Designing a minibinder against hydrogenase maturation factor HypA

The target is HypA from Fibrobacter sp.: MHEHHAVQNLVNQAVEKAESKKVVKVCFGLGELVGFDDESIGLYFDQMKSGTLLEGATLEIKHYLPKLQCKDCSLIFEDPDRKFICPSCSSTSLSLKSGKEFFLESIETE

The starting binder has 66 residues: QLIEFKVVRAWRFGGVIVYELEAEDDEEDVEVSVIPRSSPDGNNIYFNFIYYEKGEWTIKRYRAKQ

Computed backbone of the complex, before any changes:
């Protein structure tokens, strides 16, 4: 599953970042166009933290709304109504500036 | 030439559904997401394709045939 491998990758990064210190909190950043489910991420995290420096750590998932960019007028905008139309010039020629990322935001060590 | 796509998952993004697609060819998977939307007057359905090309995520809009 995409979620399983992605969570494993971030857990590995968190262990490396811990530098042998016990971790008490992990924060993942999740772009909303990634489409991963918070409950599934939490389940995989709980399974993978056992026997590592992350044992007993809590997980926070911070959600990021997508940002679009108009290819005609360069406006960068959020699109809360999911229209996929530039609010300034009505172009439908867009790029996605952010919102498909899943990453290790931070860890908190003892 | 037509390329067949398979929906590998669908999930809700606010008030819309995102369909993640996989091509049925011999190449490595290319991530494509599709978000259908009605036009403001309700007479047309558009598909917003989201895919990675040349270092950026591009959104292209296609109108559904009736």
């Amino acid at each position: 599953m995409h979620e399983h491998h992605a969570v494993q990758n971030l857990v590995n990064q968190a262990v490396e970042k811990a530098e042998s210190k016990k971790v008490v909190k992990v924060c993942f950043g999740l772009g909303e166009l990634v489409g991963f489910d918070d409950e599934s991420i939490g389940l995989y995290f709980d399974q993978m933290k056992s026997g590592t420096l992350l044992e007993g750590a809590t997980l926070e998932i911070k959600h990021y709304l997508p940002k679009l960019q108009c290819k005609d007028c360069s406006l960068i905008f959020e699109d809360p109504d999911r229209k996929f139309i530039c609010p300034s010039c009505s172009s439908t020629s867009l790029s996605l500036k952010s919102g498909k990322e899943f990453f290790l935001e931070s860890i908190e060590t003892e | 030439q037509l390329i067949e796509f398979k929906v590998v998952r669908a999930w809700r993004f606010g008030g819309v559904i995102v369909y993640e697609l996989e091509a049925e060819d011999d190449e490595e998977d290319v991530e494509v997401s599709v978000i259908p939307r009605s036009s403001p007057d309700g007479n047309n359905i558009y598909f917003n394709f989201i895919y990675y090309e040349k270092g950026e995520w591009t959104i292209k809009r296609y109108r559904a045939k009736q």

The site spans a target loop from Glu32 to Phe36, a patch around Pro66, Arg82 and Phe84, and a strand from Leu94 to Leu96, with Lys71 and Lys100 offering charged partners. The binder's first strand lies against the loop, and its fifth strand pairs with the target strand through backbone hydrogen bonds. All structures and binding outcomes here come from computation, not measurement. Each variant is made from, and compared with, the best design so far, called the parent sequence.

What does W57L do in the binder's fifth strand? Predicted affinity is far lower. Binder Trp57 makes a backbone hydrogen bond with target Leu96 and rests against Leu96 and Lys100, whereas the variant cannot be placed reliably on the target. Leucine offers the same backbone, so this design seems to depend on the broad tryptophan ring.

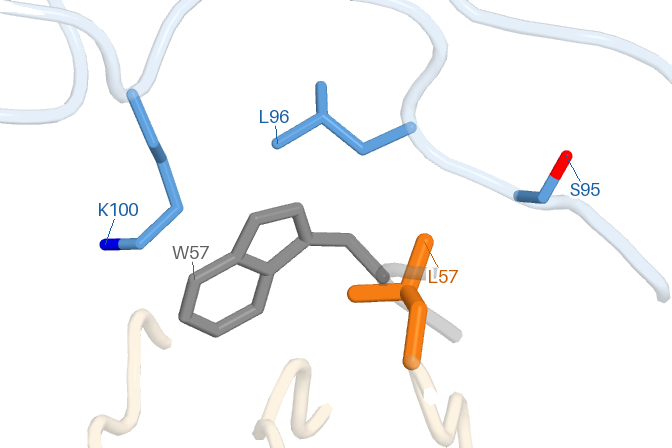
W57L is overlaid on the parent's pose, with the old side chain gray, the new one orange, and target Ser95, Leu96 and Lys100 blue. Only one of the repeated predictions is pictured each time, with dashes for its possible hydrogen bonds; some don't hold up in repeat predictions, and the text doesn't count them.

How does the binder fare with F13W in the first strand together with W57E? It is predicted to bind far worse. No dependable arrangement emerges, so the new contacts are unknown. Glutamate might complement target Lys100, but it would put a charge beside the nonpolar Leu96. This variant alone cannot separate the two swaps.

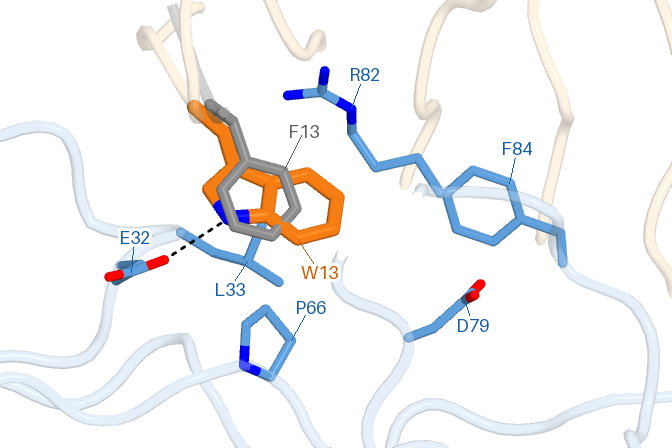
F13W is shown with target Glu32, Leu33, Pro66, Asp79, Arg82 and Phe84.

What about F13W by itself? Predicted binding is improved, and this becomes the parent sequence. Binder Phe13 sits among target Glu32, Leu33, Pro66 and Arg82. Tryptophan keeps those neighbors, reaches Phe84, and forms a hydrogen bond to Glu32 and another through its backbone to Arg82. Binder Ser33 also gains a hydrogen bond to target Lys100. A larger ring with a polar NH appears to suit this partly charged pocket, which points to W57E as the trouble in the previous variant.

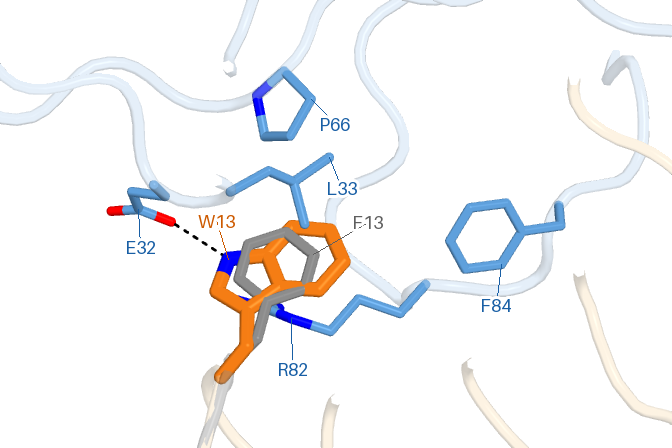
F13W sits among target Glu32, Leu33, Pro66, Arg82 and Phe84.

Does S33V, in the third strand, make a difference? Predicted binding is essentially unchanged, and serine stays. Valine has no hydroxyl, so the hydrogen bond to target Lys100 gives way to a glancing contact. That bond probably contributes little.

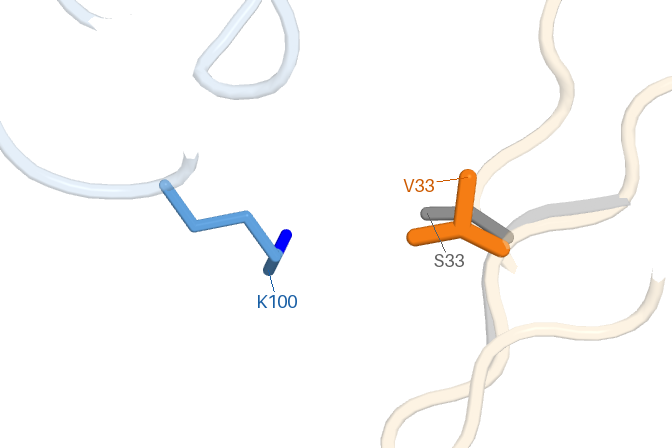
S33V appears beside target Lys100.

What follows from L2I, in a loop at the start of the binder? Predicted affinity is about the same, and the swap is not kept. Neither leucine nor its isomer makes lasting contact with the target from here.

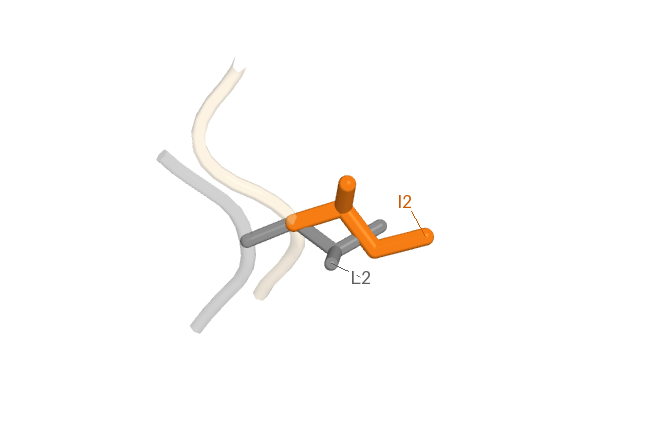
L2I is shown with no target residue near enough to draw.

What does W11N do in the first strand? The variant is predicted to bind much worse. Binder Trp11 lies along target Glu32, Leu33, Val34 and Gly35, and with asparagine the binder finds no clear placement. Glycine leaves the target's backbone exposed, and a flat ring probably covers it in a way a small amide cannot.

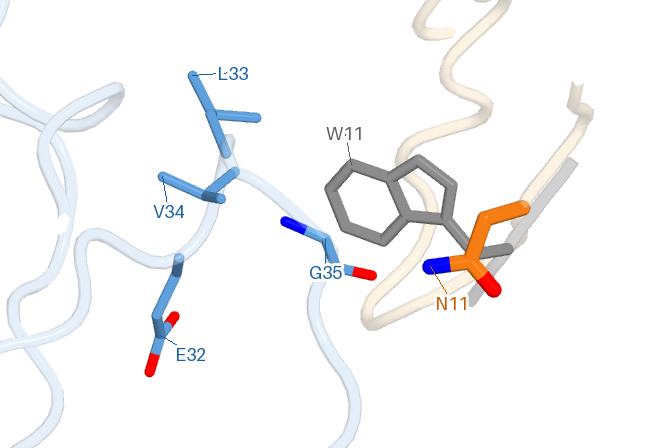
W11N is overlaid on the parent's pose beside target Glu32, Leu33, Val34 and Gly35.

What happens with R61V in the fifth strand? Predicted binding is sharply reduced. Binder Arg61 leans on target Thr92, while the valine variant has no trustworthy bound structure. That modest contact hardly explains so large a loss, though arginine's reach or charge may matter.

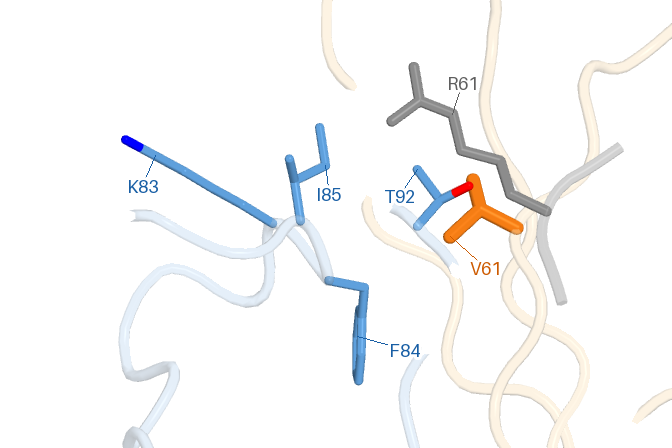
R61V is drawn with target Lys83, Phe84, Ile85 and Thr92.

Where does W57N leave the design? Predicted affinity is far lower. The tryptophan that covers target Leu96 and Lys100 is gone, and the binder's position becomes uncertain. A short polar side chain is probably a poor match for leucine and the hydrocarbon stem of lysine.

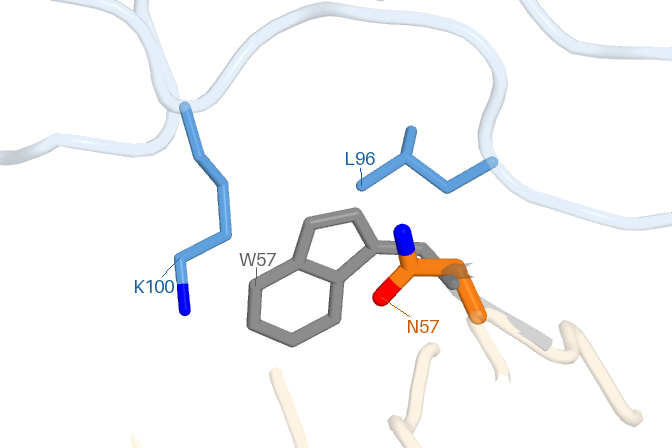
W57N appears with target Leu96 and Lys100.

What is the effect of I59V, further along the fifth strand? Predicted binding holds about level, and isoleucine stays. Valine, one carbon smaller, loses touch with target Leu68 and Leu96 but keeps Phe84, Leu94 and Ser95, along with the backbone hydrogen bond to Leu94. Those remaining contacts seem sufficient in this parent sequence.

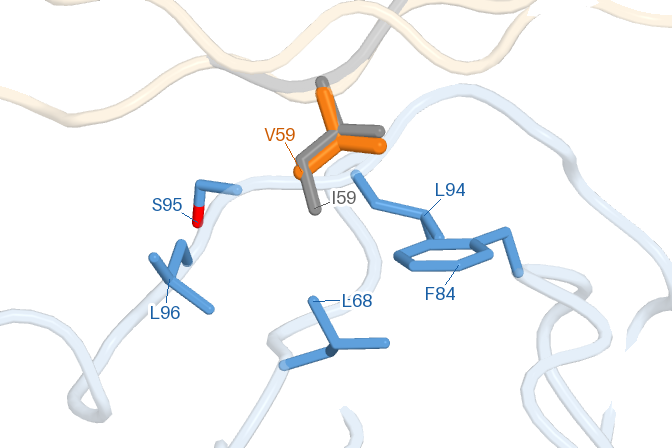
I59V is surrounded by target Leu68, Phe84, Leu94, Ser95 and Leu96.

How does W57F, an exchange of aromatic rings, compare? It is predicted to bind worse. Phenylalanine preserves the backbone bond to target Leu96 and still meets Leu96 and Lys100, but neighboring binder Thr58 loses its hydrogen bond to target Lys71. The smaller ring may seat the strand differently, although it costs less than asparagine does.

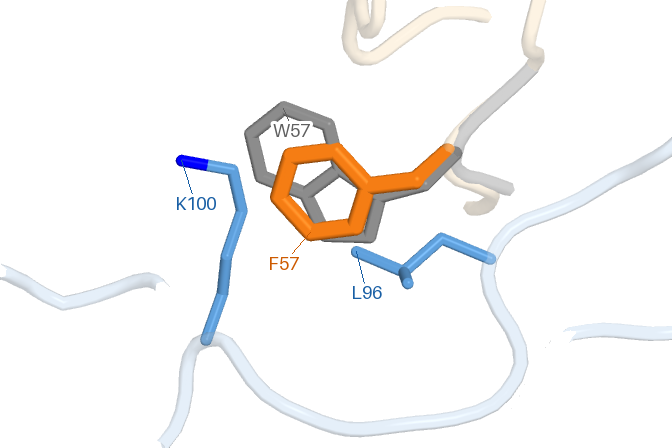
W57F is shown next to target Leu96 and Lys100.

What comes of pairing P36V in the third strand with Y52E in the fourth? Predicted affinity is higher, and both swaps enter the parent sequence. Neither position has a persistent target contact before or after, and binder Arg37 loses a hydrogen bond to the backbone of target Asp81, so the contacts do not explain the gain. Valine suits a strand better than proline and might steady the fold, but either swap could be responsible.

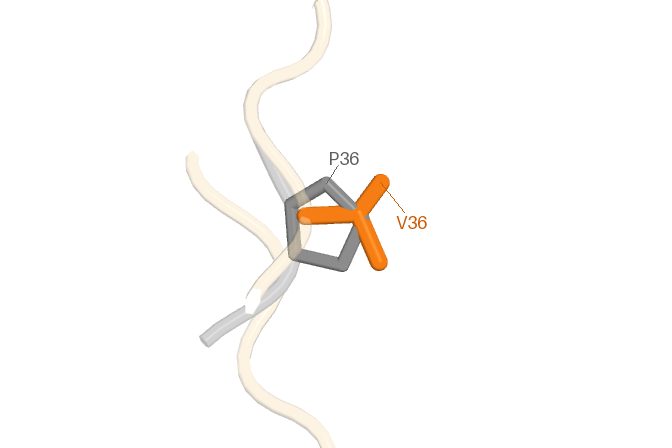
P36V is shown with no target residue within drawing distance.

What does W57L do in this new parent sequence? Predicted binding is about unchanged, and tryptophan is retained. Leucine keeps the backbone bond and packing with target Leu96 but gives up Lys100, while binder Arg61 gains contact with target Ile85. The same swap is very costly in the starting design, so the changes adopted since appear to lessen the reliance on Trp57.

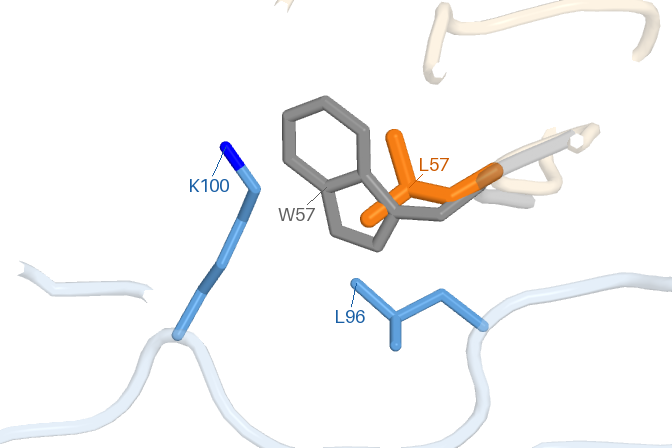
W57L is drawn beside target Leu96 and Lys100.

How does a charge reversal in the second strand, E20R, turn out? The variant is predicted to bind better and becomes the parent sequence. Binder Glu20 only grazes target Leu33 and Lys100, and arginine puts a positive charge near Lys100, which would ordinarily be unfavorable. The benefit may be indirect: binder Glu31 recovers the salt bridge to Lys100 seen in the starting design, and binder Trp11 gains a hydrogen bond to the backbone of target Glu32. Binder Arg9 also reaches target Phe36 while losing its bond to the Gly35 backbone.

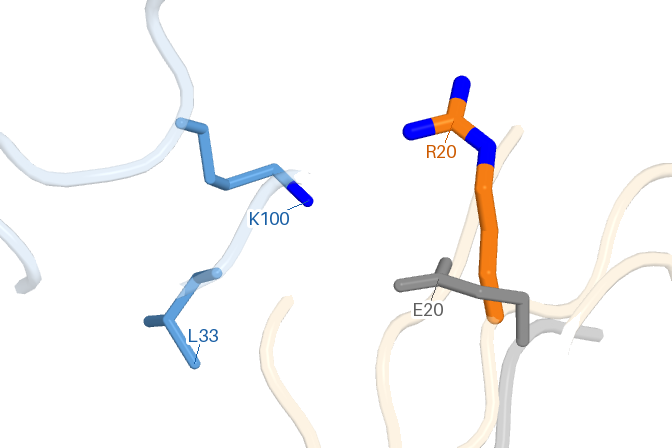
E20R appears with target Leu33 and Lys100.

What if the loop swap D29P accompanies I59V? Predicted binding is reduced, and neither is kept. Position 29 makes no stable target contact either way, and valine again loses target Leu96. Binder Trp11 loses its bond to the target's Glu32 backbone, binder Arg9 trades its bond to the target's Val34 backbone for a salt bridge with target Glu3, and binder Arg20 is no longer near target Lys100. Since I59V alone is neutral in an earlier parent, proline may be straining the loop, but that is not isolated here.

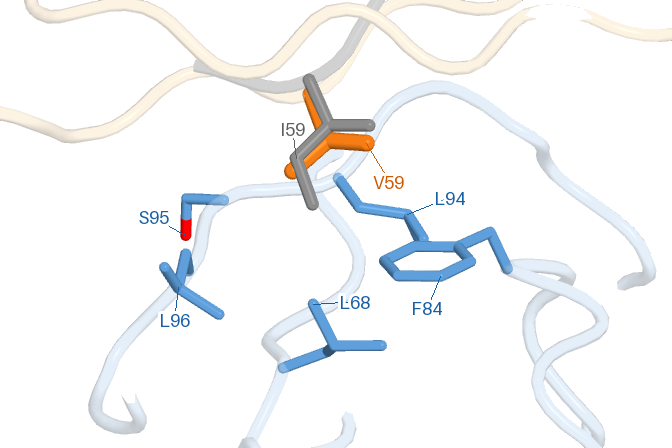
I59V is shown with target Leu68, Phe84, Leu94, Ser95 and Leu96.

How do R37K, in the third strand, and W57L behave together? Predicted affinity is lower, so the parent sequence stands. Lysine keeps arginine's hydrogen bond to the backbone of target Arg82, packs against that residue and adds a bond to the Asp81 backbone. Leucine holds target Leu96 but not Lys100, and binder Arg61 picks up target Ile85. Binder Arg9 and Arg20 shift as in the previous variant. The added contacts apparently fail to offset the losses, and the cost cannot be assigned to one swap.

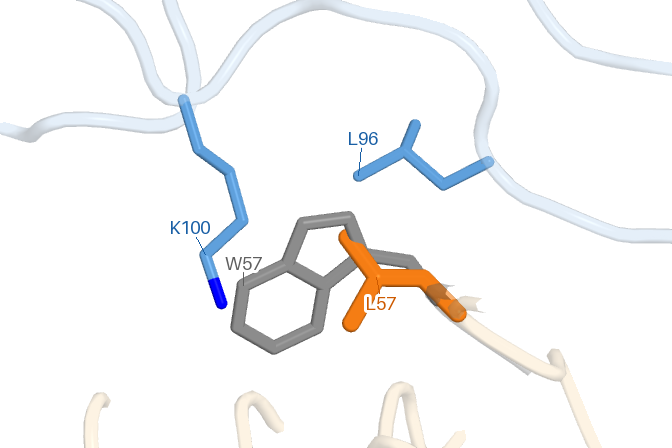
W57L lies near target Leu96 and Lys100.

What results from G14L, in the loop after the first strand? Predicted affinity stays about the same, and glycine remains. Binder Gly14 only brushes target Arg82, whereas leucine rests against target Leu65, Pro80 and Arg82 and bonds to Arg82 through its backbone. Meanwhile binder Trp13 loses its own backbone bond to Arg82, and binder Arg61 parts from target Thr92. The gains and losses may roughly cancel.

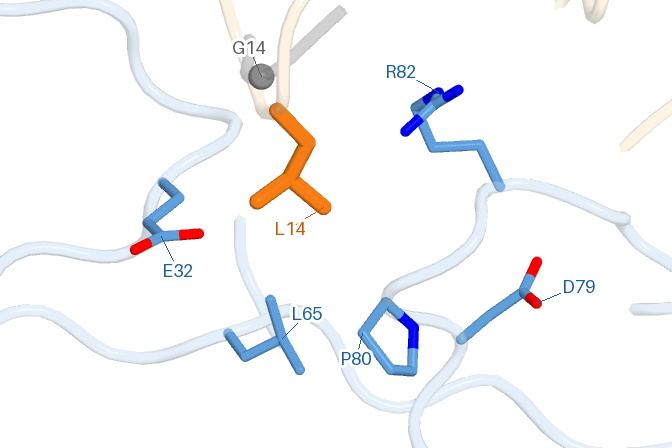
G14L is drawn with target Glu32, Leu65, Asp79, Pro80 and Arg82.

What happens when F5Y, in the first strand, is combined with W57L? This variant is predicted to bind far worse. Neither ring at position 5 steadily engages the target, and leucine again keeps target Leu96 without Lys100. Binder Arg9 lets go of the target's Val34 backbone and Phe36 in favor of Glu3 and the Gly35 backbone, while binder Arg61 gains target Ile85 and binder Arg20 leaves target Lys100. The added hydroxyl might disturb the first strand, or leucine might be less well tolerated after E20R.

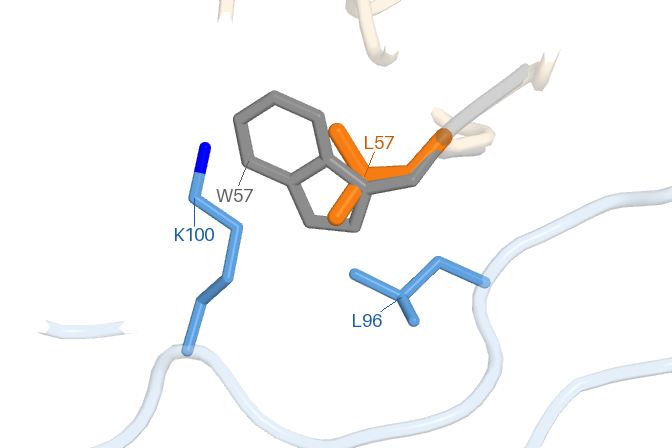
W57L is shown alongside target Leu96 and Lys100.

The best design overall carries F13W, E20R, P36V and Y52E, and is predicted to bind far better than the starting binder, with a confidently modelled interface: QLIEFKVVRAWRWGGVIVYRLEAEDDEEDVEVSVIVRSSPDGNNIYFNFIYEEKGEWTIKRYRAKQ

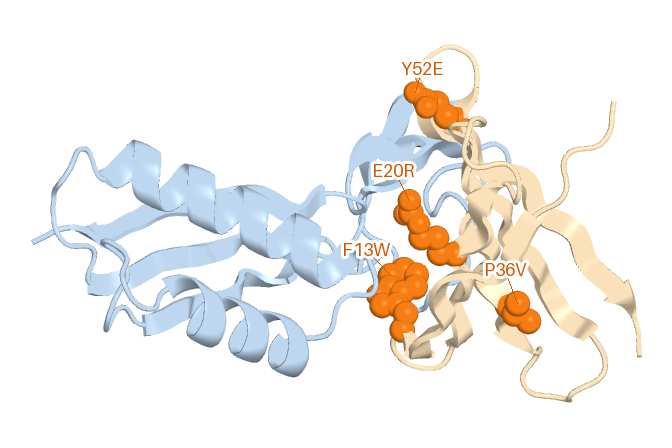
The whole final complex is shown with the target pale blue, the binder pale orange, and the side chains that differ from the start as orange spheres.

Against this target, the predictions favor large aromatic side chains on the binder's first strand: Trp11 over the target loop from Glu32 to Gly35, and Trp13 in the pocket lined by target Glu32, Leu33, Pro66, Arg82 and Phe84. They also favor a fifth strand paired with the backbone of target Leu94 and Leu96. On that binder strand, tryptophan is the most dependable choice at position 57, a branched nonpolar residue suits position 59, and arginine is worth keeping at position 61. Around this core, binder Glu31 and Glu56 form modelled salt bridges with target Lys100 and Lys71, though no variant tests them directly.

The predictions argue against asparagine at binder position 11, short polar or acidic residues at 57, and valine at 61. Phenylalanine at 57 carries a smaller penalty, and leucine there is tolerated in one parent sequence but very costly in another, so a swap needs judging in its own context. The predictions also favor keeping binder Arg20 and the pair Val36 and Glu52, although their own contacts do not explain why.